Side-chain swaps in a minibinder against ribosome-binding factor A

A tyrosine sits among aliphatic residues on the last helix of ribosome-binding factor A from unclassified Elusimicrobiota. The site examined here runs from that helix across neighbouring strands and loops to a charged helix near the N-terminus. All structures and binding effects are model predictions, and experiments might show otherwise.

The target sequence is: MLPYKRSERIRKLLQEEISKILRDIKDPKLGFVTVTEVKISDDLSVSRVFYSVLGDEKERSDTGKVLSKATGYIRHCLSCSLELRKVPDIEFIYDDTAERAVRIYSLLDGIKDEEKTSRK

The 92-residue starting binder is: MKKLEEFTRKEAFEMLEKVIEYLKILSAKEASEVLLAMALIVGKFASPKNREKIDRVYLEVVEEKDKKKKRKQLKKALKVLLEILEEEEANQ

Co-folded model of the target and the binder:
């Protein structure tokens, strides 16, 4: 019972704080990044941080490199802001859900586009 | 097919209106995926304050486990994105 509540509270704090930290990074190669999900191990030792990037393959690749290099900095910021003695190890995992959504909004656009084309 | 980074502000506005209009025909999974896509696109045009708001409304949807409440929150989040685009346009 208590471990569930603590791990869920820490997961939410991580998602909020990592999102803040990422917005403050001034590296021009860091694209528009959204943290989409955070998973934390039961023993609170490892966190998997899922993220999405607006941009093409180069922007995605550049962002991944920036995040990989910034992991230590991000953990340091988390240690300071959350006052945790032990910050989970962080692994950034790309989430391509938004790119996969292209079929959905293309279908919606097709409905409207067919109507507009017909009325031309 | 249009990629996320190719949306202009006008196209983003038009797509967001379509997503809201046709939300009921999308599955909950499809609606959530499109919400993420729209959040990224709108975030491109948003001020830092409004990007923070976008992140917050997206998180509220992700954290909601009740399917009926989640769908209501999805619609609310999409409307917030539309309001942000309107606000950013007015500030041009």
């Amino acid at each position: 019972m208590l471990p569930y509540k603590r791990s869920e509270r820490i997961r939410k704090l991580l998602q909020e704080e990592i999102s803040k930290i990422l917005r403050d990074i001034k590296d021009p190669k860091l694209g528009f990044v959204t943290v989409t999900e955070v998973k934390i191990s039961d023993d609170l030792s490892v966190s998997r941080v899922f993220y999405s990037v607006l941009g093409d393959e180069k922007e995605r690749s550049d962002t991944g490199k920036v995040l990989s290099k910034a992991t230590g900095y991000i953990r340091h910021c988390l240690s300071c802001s959350l006052e945790l003695r032990k910050v989970p190890d962080i692994e950034f995992i790309y989430d391509d859900t938004a790119e996969r959504a292209v079929r959905i909004y293309s279908l919606l656009d097709g409905i409207k586009d067919e109507e507009k084309t017909s009325r031309k | 097919m249009k990629k996320l980074e190719e949306f202009t502000r006008k196209e983003a506005f038009e797509m967001l209106e379509k997503v809201i209009e046709y939300l009921k025909i999308l599955s909950a999974k499809e609606a959530s995926e499109v919400l993420l896509a729209m959040a990224l696109i709108v975030g491109k045009f948003a001020s830092p304050k409004n990007r923070e708001k976008i992140d917050r409304v997206y998180l509220e949807v992700v954290e909601e486990k009740d399917k009926k409440k989640k769908r209501k929150q999805l619609k609310k989040a999409l409307k917030v994105l539309l309001e942000i685009l309107e606000e950013e346009e007015a500030n041009q």

Each mutant is built on and compared with the incumbent, the best design so far. Swaps are always in the binder.

The first swap, M1F, replaces a loop methionine lying against the target's Val102. Were the binder to take it on, predicted binding would hardly change. Phenylalanine touches the same valine and finds no new partner.

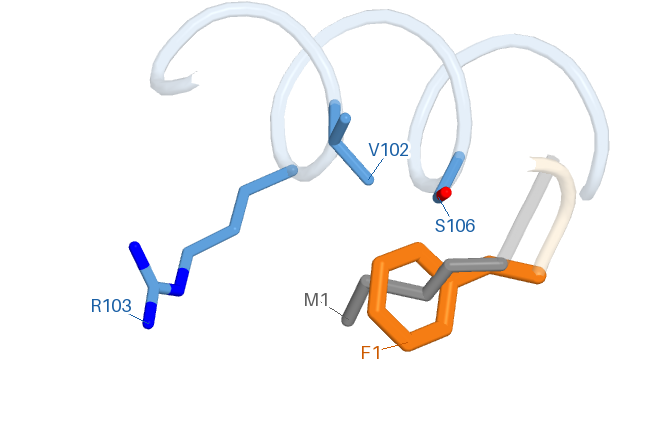
M1F near the target's Val102, Arg103 and Ser106, with the old side chain gray, the new one orange and target residues blue. These views use one predicted model apiece and draw its polar contacts as dashes; a bond that most other predictions lack is treated as absent in the text.

Y22L removes a helix 1 ring resting on the target's Leu108 and Ile111. Introducing it lowers predicted affinity. The mutant cannot be placed reliably; leucine may be too short to cover this hydrophobic pair.

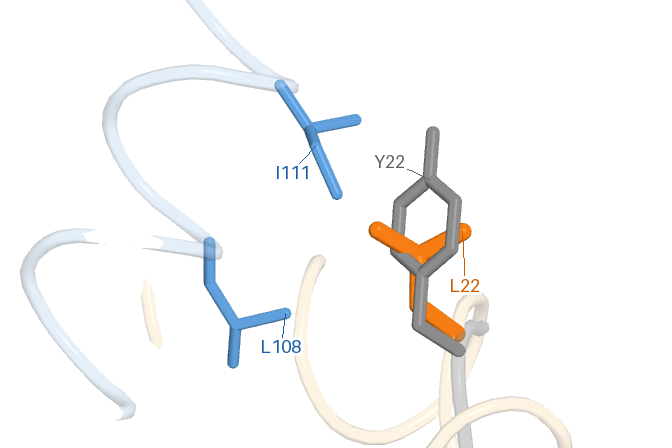
Y22L with the target's Leu108 and Ile111.

Y22L/E52Q repeats that swap and neutralizes a helix 3 glutamate beside the target's Arg23. Carrying both, the binder is expected to bind worse than the incumbent. Its placement is again uncertain, and since Y22L alone suffices for a loss, little can be said of E52Q.

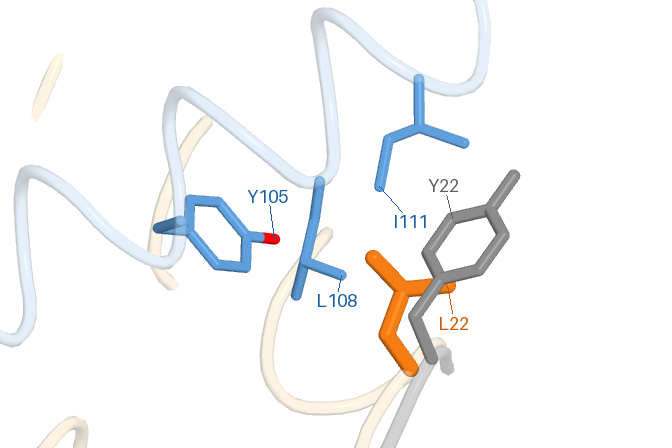
Y22L, from the double mutant, with the target's Tyr105, Leu108 and Ile111.

M1H returns to the methionine touching the target's Val102. Its computed effect on binding is an improvement, and this mutant becomes the incumbent. Histidine keeps the valine contact and hydrogen-bonds to the target's Ser106. Since phenylalanine brought no gain, the polar ring atoms probably matter more than the ring shape.

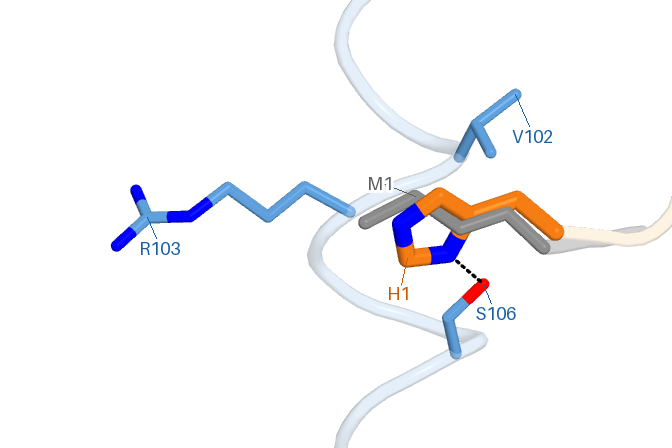
M1H with the target's Val102, Arg103 and Ser106.

E33L replaces a helix 2 glutamate that touches the target's Thr97 and forms a salt bridge with its Arg100. Were the binder to adopt it, the predicted result would be a large loss of binding. No dependable arrangement emerges, plausibly because leucine leaves the arginine without a charged partner.

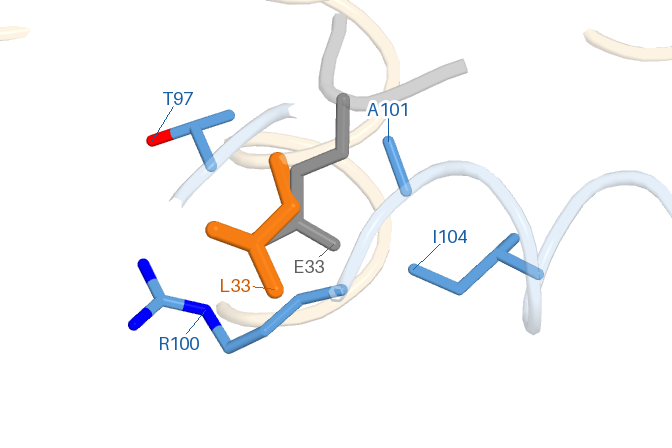
E33L with the target's Thr97, Arg100, Ala101 and Ile104.

V34L enlarges the next residue, which meets the target's Ile104. Introducing it leaves predicted affinity about where it was. Leucine also reaches the target's Ala101 and Tyr105, but the binder's Tyr22 and Leu26 lose their contacts with the target's Ile111 and Ile104, so gains and losses may cancel.

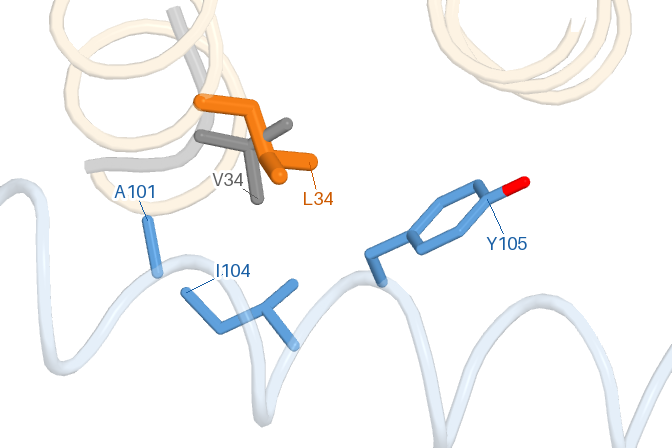
V34L with the target's Ala101, Ile104 and Tyr105.

F7K exchanges a loop phenylalanine set against the target's Tyr105. Carrying it, the binder is predicted to bind less well than the incumbent. Lysine makes no lasting contact, and a flexible, charged chain is probably a poor substitute for a ring against a ring.

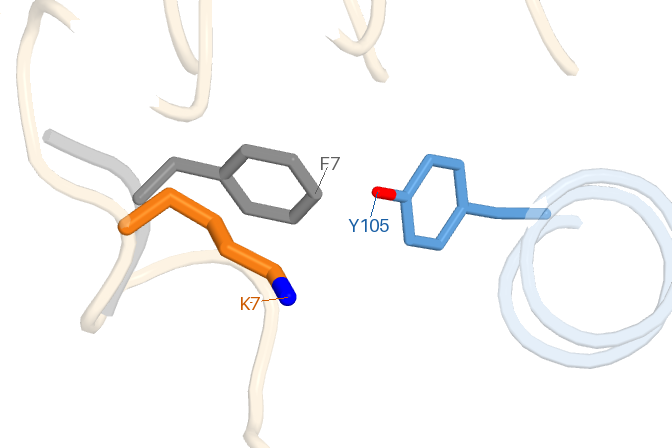
F7K with the target's Tyr105.

L4N/F7L alters that phenylalanine together with a nearby leucine touching the target's Ala98 and Tyr105. The modelled effect on binding is a large reduction. The complex is too uncertain to yield contacts. Both swaps shrink the hydrophobic cover around Tyr105, a possible cause, but their shares cannot be separated.

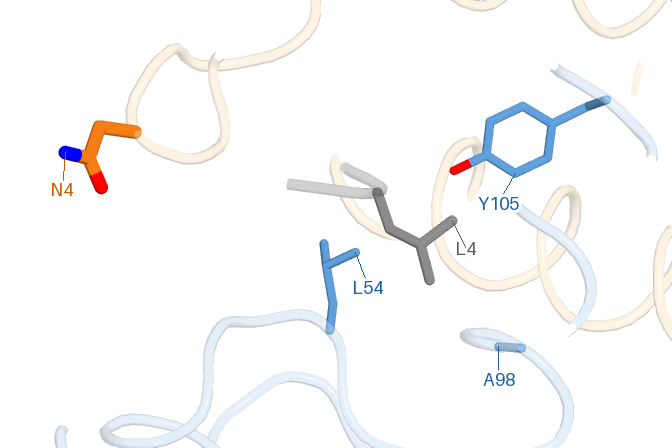
L4N with the target's Leu54, Ala98 and Tyr105, the mutant laid onto the earlier design's pose.

E30T shortens a helix 2 glutamate lying along the target's Ile104. Were the binder to accept it, the expected result would be weaker binding. The mutant has no reliable placement. Threonine may lack the reach, and its branching near the backbone suits helices poorly.

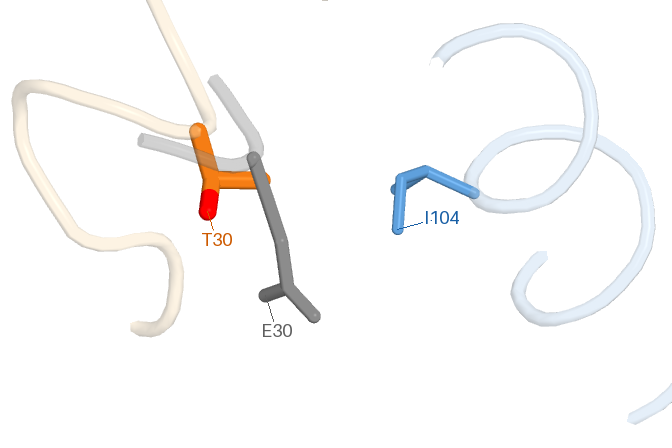
E30T with the target's Ile104.

E63Q neutralizes a helix 3 glutamate that forms a salt bridge with the target's Arg11. Introducing it raises predicted affinity greatly, giving a new incumbent. Glutamine gives up the bridge but lies against the target's Lys12 and hydrogen-bonds to that residue's backbone and to Gln15. An amide can donate hydrogen bonds where a carboxylate cannot, which may explain the gain. It would also avoid repulsion from the target's Glu8, close by in the starting design.

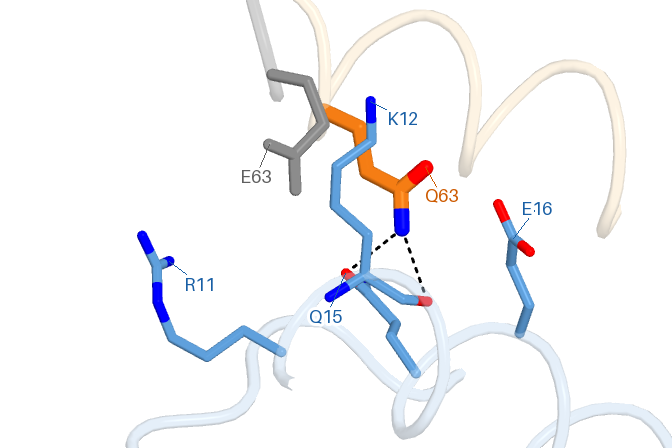
E63Q with the target's Arg11, Lys12, Gln15 and Glu16.

L40F enlarges a helix 2 leucine seated on the target's Ser52, Val53 and Leu54. Carrying it, the binder is predicted to bind far worse than the incumbent. The ring adds the target's Phe32, Thr34 and Ala98 as partners, yet the binder's Leu36, Ala37 and Lys44 each lose a contact. The extra bulk seems to prop the helix away from the surface.

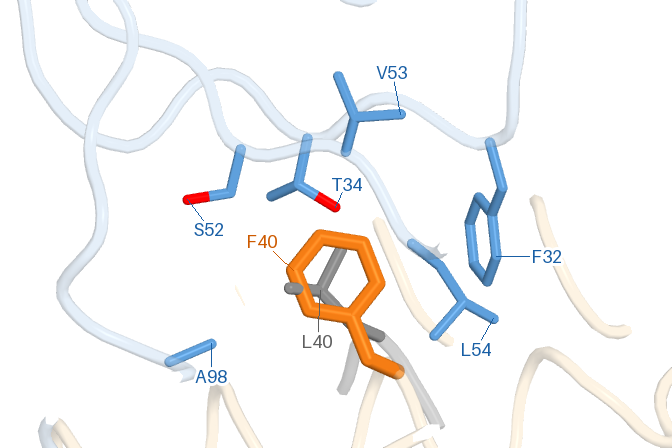
L40F with the target's Phe32, Thr34, Ser52, Val53, Leu54 and Ala98.

V19I lengthens a helix 1 valine touching the target's Leu108. Its computed effect on binding is essentially neutral. Isoleucine meets the same leucine and nothing more, so the added carbon apparently contributes little.

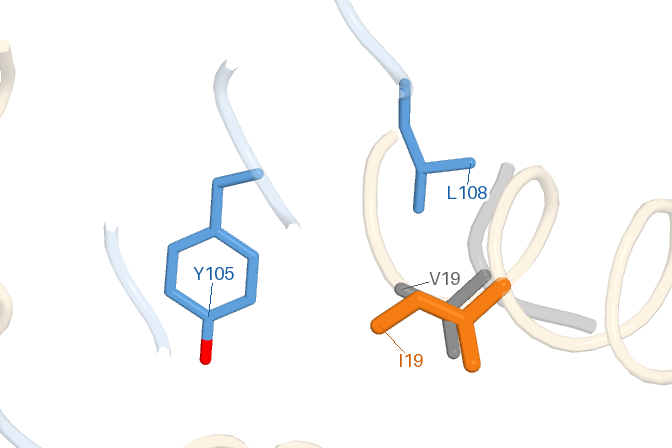
V19I with the target's Tyr105 and Leu108.

A37M/D55N changes a helix 2 alanine facing the target's Ala98 and Tyr105, and a helix 3 aspartate that touches its Phe32 and forms a salt bridge with its Arg23. Were the binder to take on both, the predicted result would be an improvement, so the pair joins the incumbent. Methionine extends to the target's Ala101 and Val102, perhaps filling spare room. Asparagine trades the bridge for hydrogen bonds to the target's Thr34 and the backbone of Val33. Neither swap is tested alone, so the credit belongs to the pair.

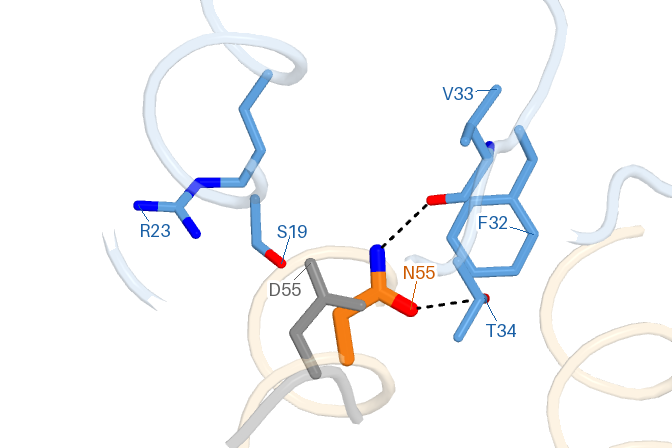
D55N with the target's Ser19, Arg23, Phe32, Val33 and Thr34.

F13I/V62T changes a helix 1 phenylalanine with no persistent target contact and a helix 3 valine that grazes the target's Gln15 and Thr36. Introducing the pair lowers predicted affinity. Isoleucine stays out of the interface, threonine only brushes Gln15, and the binder's Asn55 fits less closely against the target's Thr34. These small shifts do not clearly explain the loss or assign it to either swap.

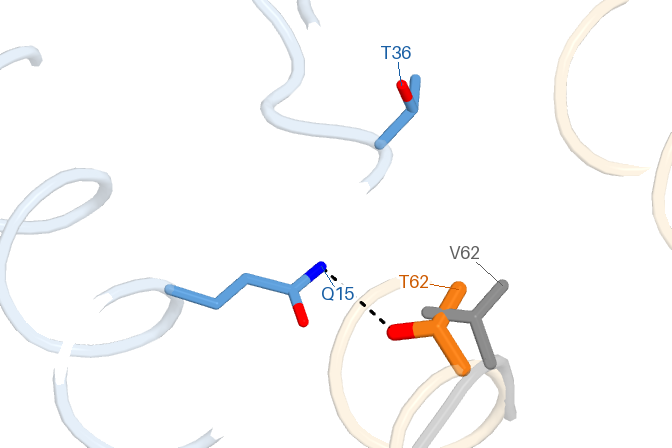
V62T with the target's Gln15 and Thr36.

Y58Q removes a helix 3 ring spanning the target's Thr34 and Thr36. Carrying it, the binder is expected to bind far worse than the incumbent. Glutamine only skims Thr34, and the binder's Gln63 loses its hydrogen bond to the target's Gln15. The broad ring probably both covers the strand and steadies the helix.

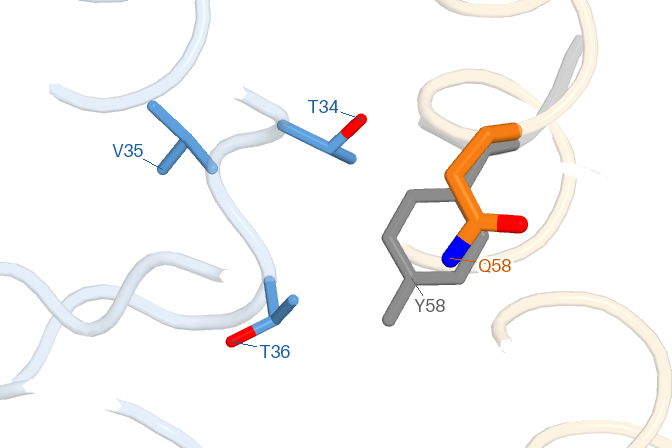
Y58Q with the target's Thr34, Val35 and Thr36.

A39T enlarges a helix 2 alanine in marginal contact with the target's Phe32. Its effect on modelled binding is about neutral. Threonine adds only a faint contact with the target's Thr34, while small gains and losses elsewhere appear to offset each other.

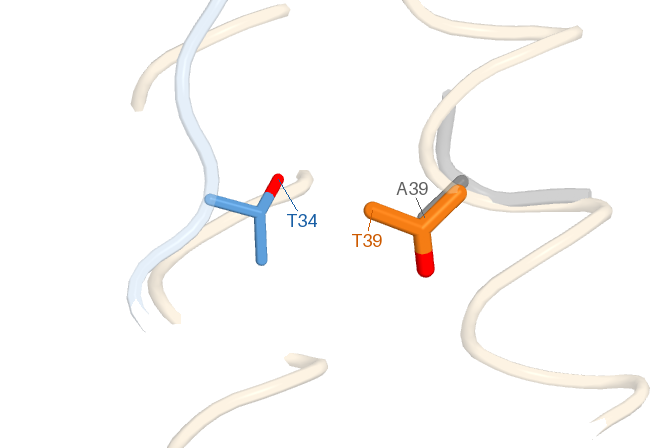
A39T with the target's Thr34.

The best design carries M1H/A37M/D55N/E63Q and is predicted to bind far better than the starting binder, with a confidently modelled interface.

Its sequence is: HKKLEEFTRKEAFEMLEKVIEYLKILSAKEASEVLLMMALIVGKFASPKNREKINRVYLEVVQEKDKKKKRKQLKKALKVLLEILEEEEANQ

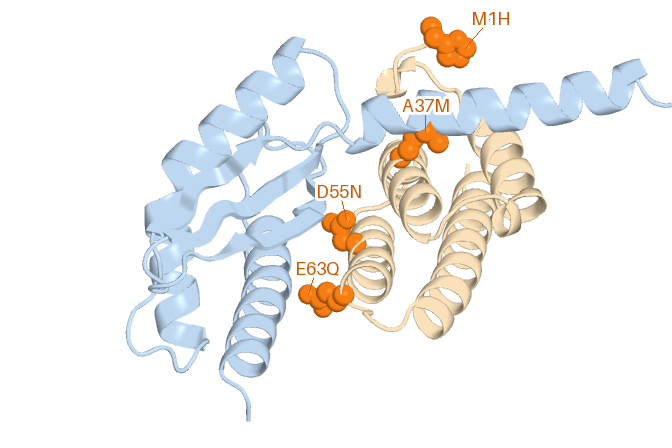
The final complex, with the target pale blue, the binder pale orange and side chains that differ from the start as orange spheres.

Along the target's last helix, the predictions favor hydrophobic cover from Ala98 through Tyr105 to Ile111, supplied by the binder's Leu4, Tyr22 and, with its companion swap, Met37. They also favor keeping the binder's Glu33 near the target's Arg100 and its long Glu30 beside Ile104. Phenylalanine is preferred to lysine at binder position 7, and histidine to methionine or phenylalanine at position 1, although neither residue is a steady contact in the final model.

Over the target's strands, the predictions favor a broad ring at binder position 58 and leucine at position 40. Neutral amides suit spots where the target's backbone offers hydrogen bonds, clearly at binder position 63 and more tentatively at 55. Slightly larger side chains at binder positions 19, 34 and 39 bring no predicted benefit. The changes to avoid are trimming the binder's Tyr22, Tyr58 or Glu30, making its Glu33 hydrophobic, and forcing a ring into position 40.